# Designing a minibinder for an N-acetyltransferase

The target is an N-acetyltransferase, or possibly one domain of it. The site spans helices, strands and loops, mixing aromatic and aliphatic side chains with many acidic ones.

Target sequence: MYLRPILPLDRDPLAHLVRRIENFNTSEVDIALELIDEAVQKKDQSSYKIIVALEPEGEEERILGYICFGKTPMTEHTYDLYWIAVDPERRGRGVGNQLLKAMEESLRHNGGRTIRVETSSRETYDGTLEFYTNTGFIMVGRIPKFYQENDDLIILCKTL

Starting binder, 81 residues: MDFSSENLKHNLYRPYFHKLLNEKEELSKRAEEAKKKGDKEEVKKAVEEFKKVLEKMKKVFPGDPEVKVFEKVYNEMKELL

Computed backbone of the complex, before any changes:
């Protein structure tokens, strides 16, 4: 597999991938697509960066997943990891880890020092916390009942 | 463990909120510059685009204090017509 910044030709394959995410309703799919369109249209001027993971498929390329991130507002060197999406049929191949490594390389080149990620304590995203801790993130905060009665905000950070 | 995680839906909304805030600033400036040039058609376009942004803000963030700010800016932009 290989990784590169998003290109305009990736828009439709990414839309197909996003619609297959089981936990997204139609409104959330629309929002994800608007963010993808923002990244494609504004390129280097977009506050939202997207890296795609790909593999060859004959003479074409297949998208395995993507990562969305951006500079944290009002900070010198902090970036938010917003989103990692991996094709459900391509999981278990280390795609998410490769996407994160590509983001980290991009941030080091641009002087980034801290990655922040926010996640929920809900069981719907089982394995999310293990992924971040196994890739070097440290839990730095937890706010009980932040989203709702049984759903805490968990804040993790990784120093580059 | 060799699987990737998918972020929570809440992380989707943060960058979207920032996108709408940026569009508010950009469209407001665009309408004001068009008014100074006497370009009435461009003022109309900016106002129409802003109305779409306001509706997105109300739909996705209905209780957020910024909704009132967006409404105020929209009303000010309509006065340029």
């Amino acid at each position: 597999m290989y990784l590169r910044p998003i290109l305009p030709l990736d828009r439709d394959p990414l839309a197909h991938l996003v619609r297959r995410i089981e936990n997204f309703n139609t409104s959330e799919v629309d929002i994800a697509l608007e963010l993808i369109d923002e990244a494609v249209q504004k390129k280097d001027q977009s506050s939202y960066k997207i890296i795609v993971a790909l593999e060859p498929e004959g003479e074409e390329e297949r998208i395995l997943g993507y990562i969305c991130f951006g500079k944290t507002p009002m900070t010198e060197h902090t970036y938010d990891l917003y989103w990692i999406a991996v094709d459900p049929e391509r999981r278990g191949r280390g795609v998410g880890n490769q996407l994160l490594k590509a983001m980290e390389e991009s941030l080091r080149h641009n002087g980034g020092r801290t990655i922040r990620v926010e996640t929920s304590s809900r069981e719907t995203y089982d394995g999310t916390l293990e992924f971040y801790t196994n890739t070097g993130f440290i839990m730095v905060g937890r706010i009980p009942k932040f989203y709702q009665e049984n759903d805490d905000l968990i804040i993790l950070c990784k120093t580059l | 463990m060799d699987f990737s995680s998918e972020n929570l839906k809440h992380n989707l909304y943060r960058p979207y909120f920032h996108k709408l805030l940026n569009e508010k600033e950009e469209l407001s400036k665009r309408a004001e510059e068009a008014k100074k040039k006497g370009d009435k058609e461009e003022v109309k376009k900016a106002v129409e685009e802003f109305k779409k942004v306001l509706e997105k803000m109300k739909k996705v963030f209905p209780g957020d204090p910024e909704v009132k700010v967006f409404e105020k800016v929209y009303n000010e932009m309509k006065e340029l017509l």

All structures and shifts in binding come from a model's prediction for each mutant, not from measurement. Every change is made to the binder, and each mutant is compared with its parent sequence, the best design so far.

## Along the target's helical face

Problem: Binder Leu12, in the first helix, sits among target Phe24, Glu28, Ile31 and Ala32. What does Leu12 to Arg do?

Solution: Predicted affinity falls sharply, and the change is discarded. The binder can no longer be placed reliably. A long, charged side chain probably suits this largely nonpolar patch poorly, despite the nearby glutamate.

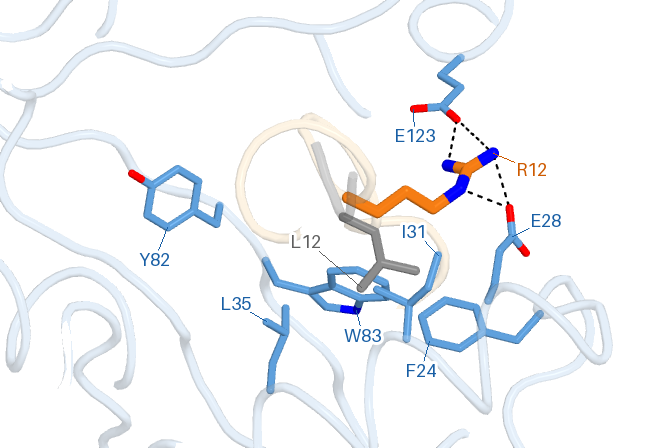
Binder Leu12 (gray) to Arg (orange), with target residues in blue, including Phe24, Glu28 and Ile31. In every panel, a dashed line is a polar contact in that particular model; the text goes by what most predictions agree on, which may be fewer bonds.

Problem: Binder Lys19 forms a salt bridge with target Glu34 and touches Glu38. How does Lys19 to His fare?

Solution: Predicted affinity holds about level, so lysine stays. Histidine hydrogen-bonds to both glutamates and meets target Leu35, which may offset the lost salt bridge.

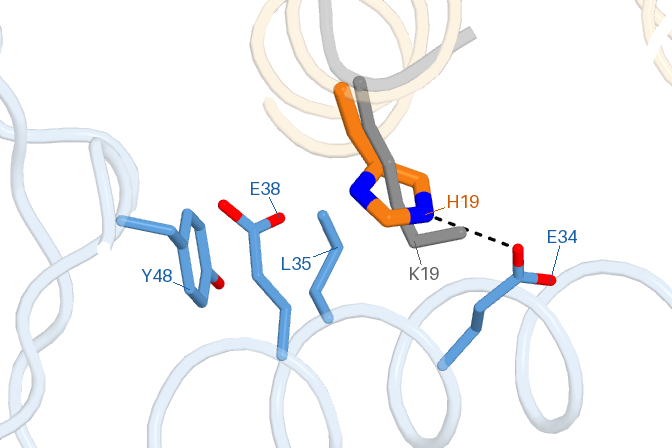
Lys19 to His, beside target Glu34, Leu35 and Glu38.

Problem: Binder Tyr16 rests on target Ile31 and hydrogen-bonds to Glu34. What follows from Tyr16 to Trp?

Solution: Predicted affinity falls, and tyrosine is retained. Tryptophan preserves those contacts and adds target Leu35, but binder Lys9 and Arg14 lose touch with target Phe24 and Tyr82, respectively. The larger ring may unsettle the helix.

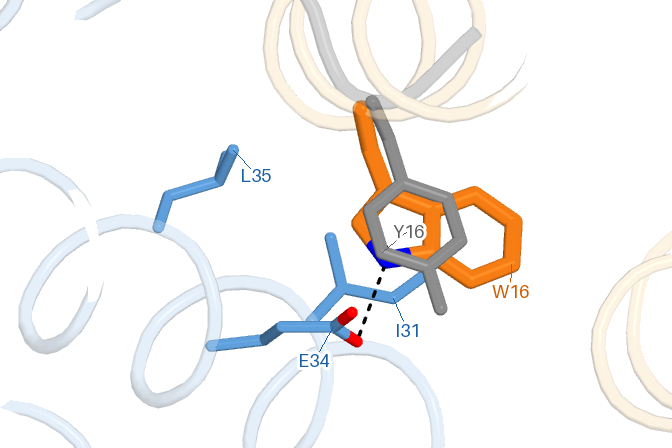
Tyr16 to Trp, with target Ile31, Glu34 and Leu35.

Problem: Binder Asn7 has no consistent partner, while Tyr16 engages target Ile31 and Glu34. What happens with Asn7 to Phe plus Tyr16 to Leu?

Solution: The pair brings a fall in predicted affinity and is dropped. The binder shifts, with Phe7 reaching target Phe24 and Leu16 keeping only target Ile31. Losing the tyrosine's hydrogen bond may contribute, but either change could be responsible.

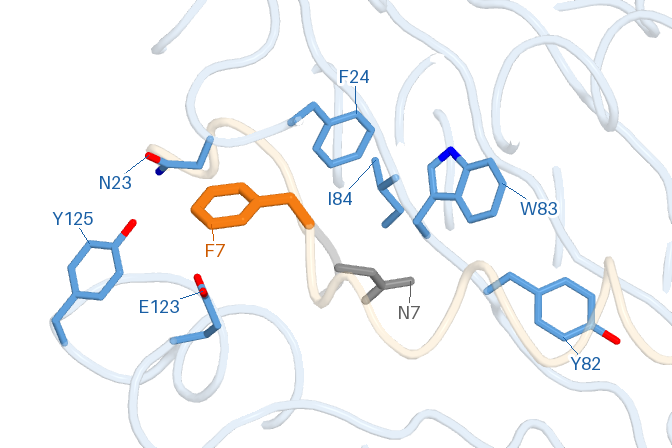
Asn7 to Phe, with target residues including Asn23, Phe24 and Trp83.

Problem: Binder Glu26 makes a salt bridge to target Lys42. What is the effect of Glu26 to Asp?

Solution: Predicted affinity hardly moves, and the parent sequence stands. The shorter aspartate only grazes that lysine, suggesting that the salt bridge contributes little.

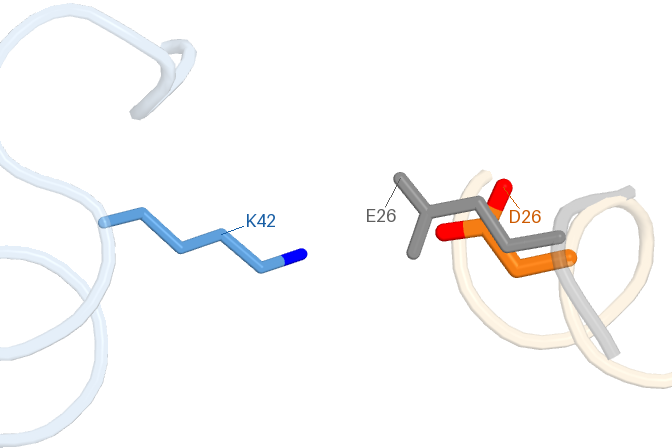
Glu26 to Asp, opposite target Lys42.

## The strands and their surroundings

Problem: Binder Asn11 lies against target Tyr82 and hydrogen-bonds to the backbone of target Glu118. How does Asn11 to Gln compare?

Solution: Predicted affinity is essentially unchanged, so asparagine remains. Glutamine makes the same contacts, and the site apparently accommodates either length of amide.

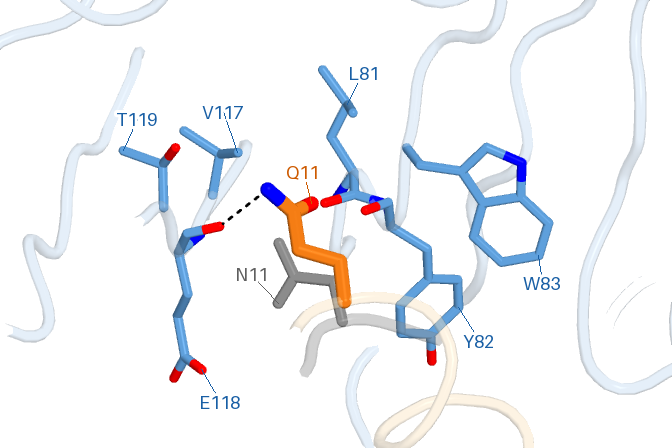
Asn11 to Gln, near target Tyr82, Trp83 and Glu118.

Problem: Binder Asn7 makes no lasting contact with the target. What does Asn7 to His do?

Solution: Predicted affinity rises, and this mutant becomes the parent sequence. His7 settles against target Ser120 and Tyr147, while the binder shifts and its Lys9 loses a hydrogen bond to the backbone of target Asn23. The gain may come from the added packing, the adjusted placement, or both.

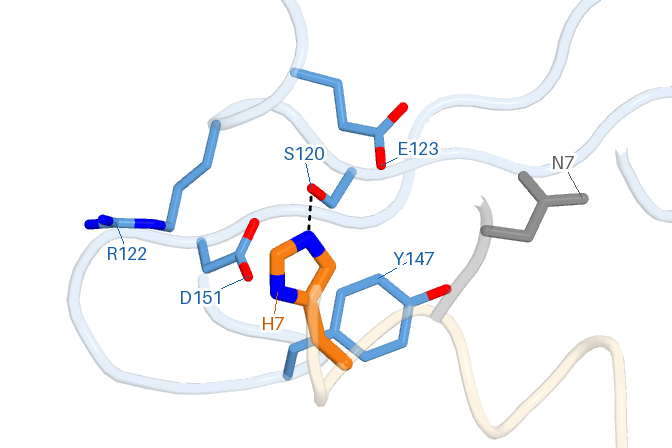
Asn7 to His near target Ser120, Glu123 and Tyr147, with the old binder overlaid on the new pose.

Problem: Binder Glu6 lacks a regular partner, and Glu26 pairs with target Lys42. What comes of Glu6 to Arg with Glu26 to Asp?

Solution: Predicted affinity stays about the same, and neither change is kept. Arg6 touches target Tyr147 and hydrogen-bonds to Gln148, while binder Asp26 loses the salt bridge. These effects may cancel, or both may be small.

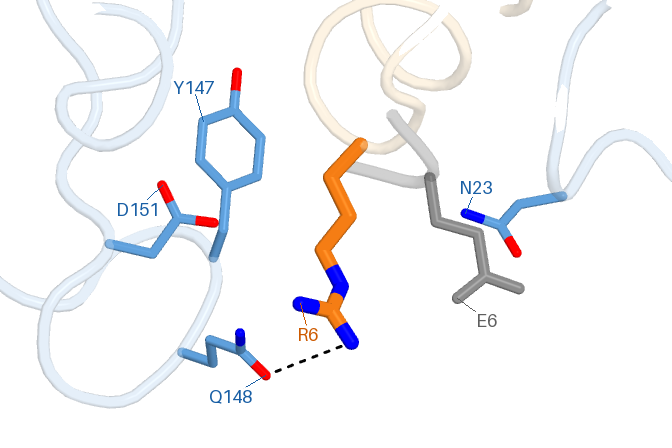
Glu6 to Arg, with target Tyr147, Gln148 and Asp151.

Problem: Binder His18 touches target Pro73, and Lys56, in the binder's second helix, forms a salt bridge with target Glu34. How do His18 to Phe and Lys56 to Tyr fare together?

Solution: Predicted affinity falls steeply, so both are rejected. Phe18 still meets the proline, but Tyr56 scarcely reaches the glutamate. The lost charge pair is a plausible cause, although removing histidine's polar ring could also matter.

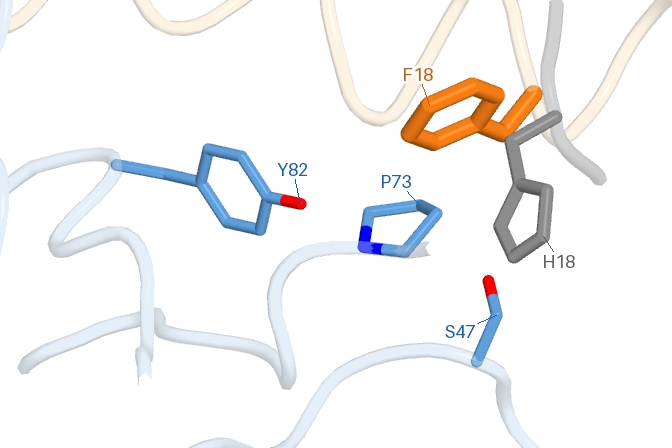
His18 to Phe, beside target Ser47, Pro73 and Tyr82.

Problem: Binder Leu12 now touches target Trp83 as well as Phe24, Glu28, Ile31 and Ala32, while binder Lys59 has no stable contact. What about Leu12 to Arg with Lys59 to Pro?

Solution: A large fall in predicted affinity leaves the parent sequence in place. No dependable arrangement of the complex emerges. Arg12 did this alone earlier and is probably sufficient here, though proline may also disrupt the second helix.

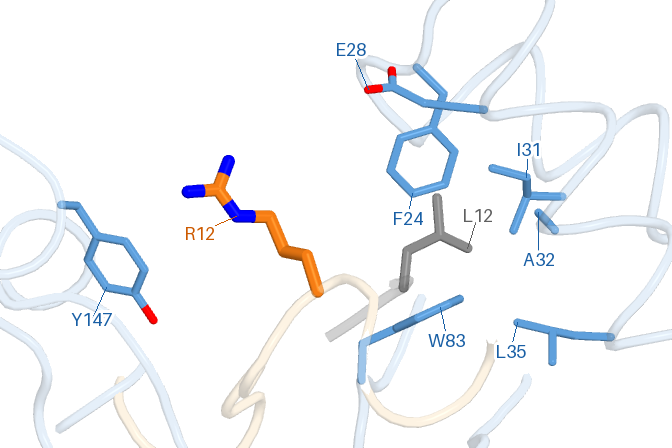
Leu12 to Arg among target Phe24, Ile31 and Trp83, with the mutant overlaid on the earlier pose.

Problem: Binder Arg14 forms salt bridges with target Asp80 and Glu118, touches Tyr82 and lies near the like-charged Arg116. Binder Pro15 contacts target Leu35, Tyr48 and Tyr82. What do Arg14 to Lys and Pro15 to Ala do?

Solution: Predicted affinity rises, and both changes enter the parent sequence. Lys14 keeps the salt bridges, and Ala15 still meets both tyrosines. The binder repositions, so that His7 hydrogen-bonds to target Glu123 and binder Leu8 reaches target Phe24 and Trp83. Replacing proline may relax the helix, though this mutant cannot separate the two changes.

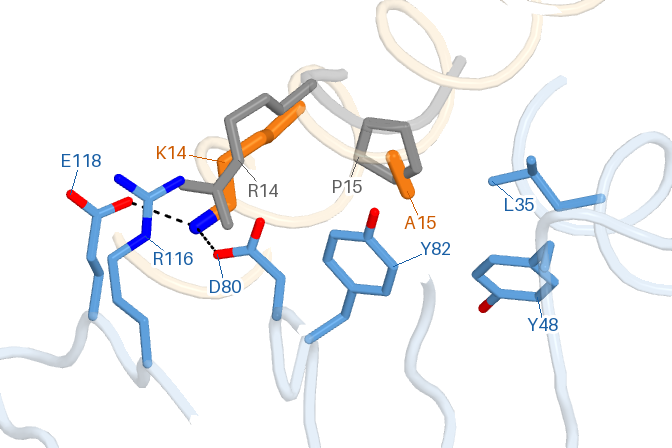
Arg14 to Lys and Pro15 to Ala, with target Tyr48, Asp80, Tyr82 and Glu118.

## Contacts along the binder's first helix

Problem: Binder Lys9 forms a salt bridge with target Glu28, touches Phe24 and hydrogen-bonds to the backbone of Asn23. What results from Lys9 to Thr?

Solution: There is little movement in predicted affinity, and lysine is kept. Threonine contacts only target Glu28, making a hydrogen bond there, so lysine's longer reach appears dispensable.

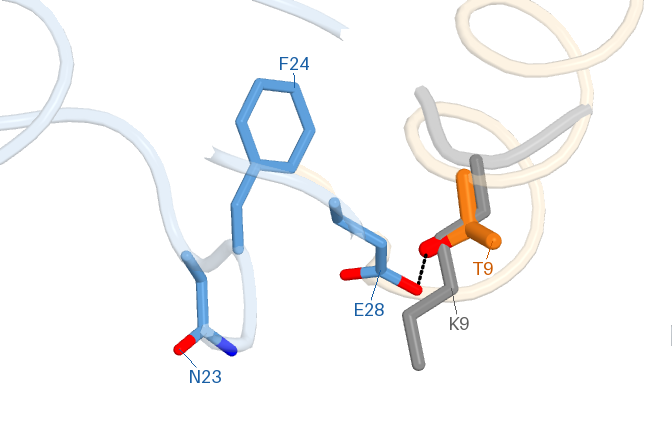
Lys9 to Thr, with target Asn23, Phe24 and Glu28.

Problem: Binder Leu8 leans on target Phe24 and Trp83, and binder Ala15 on target Tyr48 and Tyr82. How does Leu8 to Phe with Ala15 to Gly turn out?

Solution: Predicted affinity falls, and the mutant is set aside. Phe8 lodges among target Leu81, Trp83, Ile84, Phe131 and Tyr132, while binder Gly15 trades its packing for a backbone hydrogen bond to target Tyr48. Glycine may loosen the helix, or the bulky ring may displace it.

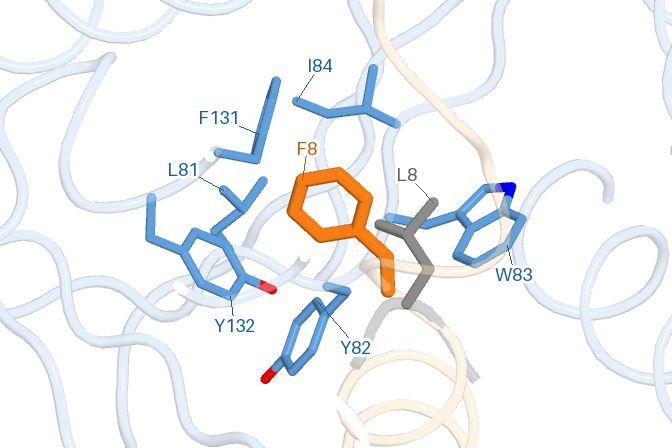
Leu8 to Phe near target Trp83, Ile84 and Phe131, with the old binder overlaid on the new pose.

Problem: Binder Asp2 has no persistent contact, while Lys14 pairs with target Asp80 and Glu118. What happens with Asp2 to Ser and Lys14 to Arg?

Solution: Predicted affinity remains roughly level, and neither is adopted. Ser2 finds no partner, and arginine makes the same salt bridges. Either positive residue seems to serve, hinting that Pro15 to Ala drove the earlier gain.

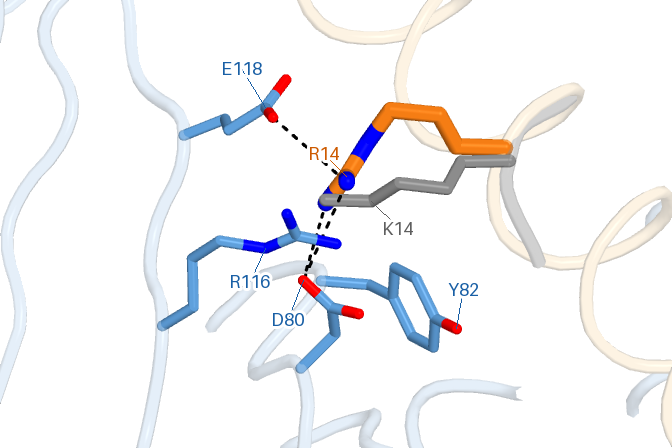
Lys14 to Arg, with target Asp80, Tyr82, Arg116 and Glu118.

Problem: Binder His7 contacts target Thr119, Ser120, Glu123 and Tyr147, and binder Leu8 contacts target Phe24 and Trp83. What do His7 to Ile and Leu8 to Ile do?

Solution: Predicted affinity is much as before, and the parent sequence continues. Ile7 only brushes target Glu123, and Ile8 has no consistent partner. The contacts do not explain why these losses cost so little.

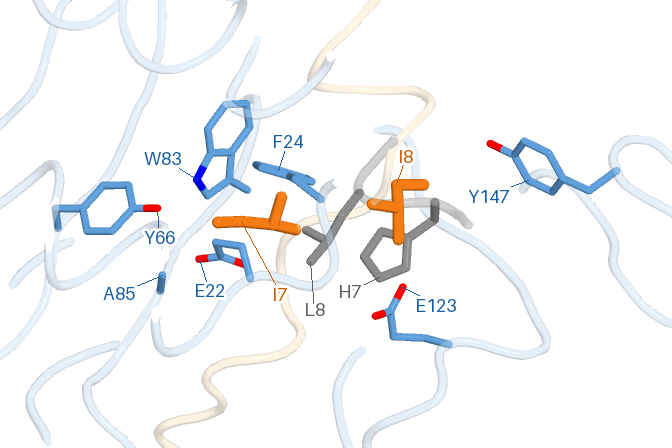
His7 to Ile and Leu8 to Ile with target Phe24, Trp83, Glu123 and Tyr147, the old binder overlaid on the new pose.

Problem: Binder Lys19 now touches target Leu35 and forms salt bridges with Glu34 and Glu38, while binder Asp2 remains unengaged. What follows from Asp2 to Glu with Lys19 to Trp?

Solution: Predicted affinity rises, and both changes are kept. Trp19 lies across the same target residues and hydrogen-bonds to Glu38. Binder His18 gains a hydrogen bond to target Asp80, and binder Asn22 gains one to the backbone of target Lys71. Since Glu2 has no regular partner, the broad tryptophan ring is the likelier cause, though it is not tested alone.

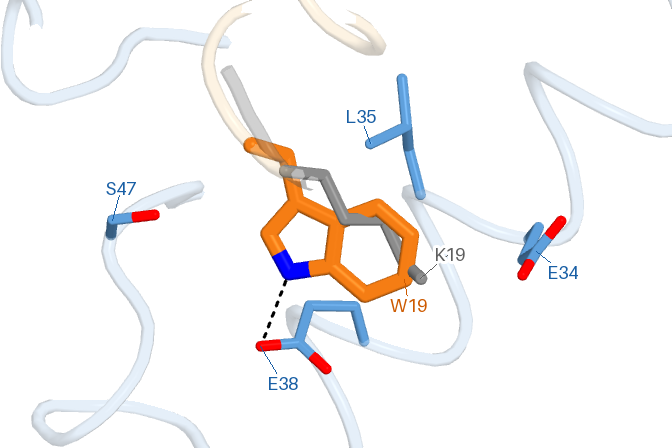
Lys19 to Trp, beside target Glu34, Leu35 and Glu38.

## The whole interface

This last mutant is the best design overall, with a confidently modelled interface and predicted affinity far above that of the start. It carries Asp2 to Glu, Asn7 to His, Arg14 to Lys, Pro15 to Ala and Lys19 to Trp.

Final sequence: MEFSSEHLKHNLYKAYFHWLLNEKEELSKRAEEAKKKGDKEEVKKAVEEFKKVLEKMKKVFPGDPEVKVFEKVYNEMKELL

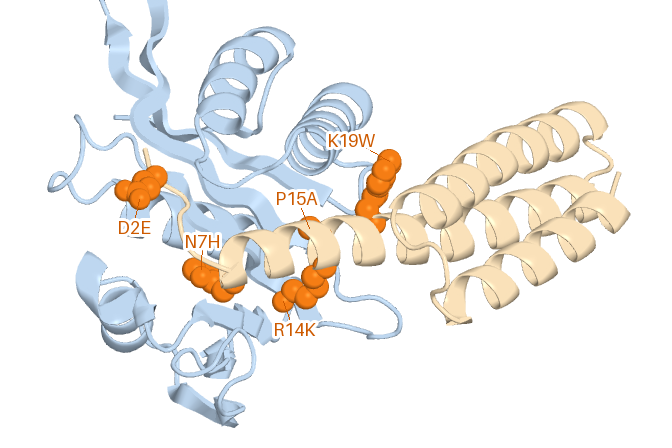
The final complex, with the target pale blue, the binder pale orange and side chains that differ from the start as orange spheres.

The predictions favor a binder whose first helix carries most of the interface. Leu12 supplies a nonpolar side chain for the patch around target Phe24, Ile31 and Trp83. Binder Tyr16 combines packing with a hydrogen bond to target Glu34, and lysine or arginine at binder position 14 complements target Asp80 and Glu118. On evidence from paired changes, the predictions also favor a small, helix-forming alanine at 15 and a broad, hydrogen-bonding tryptophan at 19.

Histidine is favored over asparagine at binder position 7, although its particular contacts seem dispensable later. Positions 6, 9, 11 and 26 tolerate the alternatives tried. The predictions argue against arginine at 12 and tryptophan at 16 and, with blame less certain, against Phe7 with Leu16, Phe8 with Gly15, and Phe18 with Tyr56.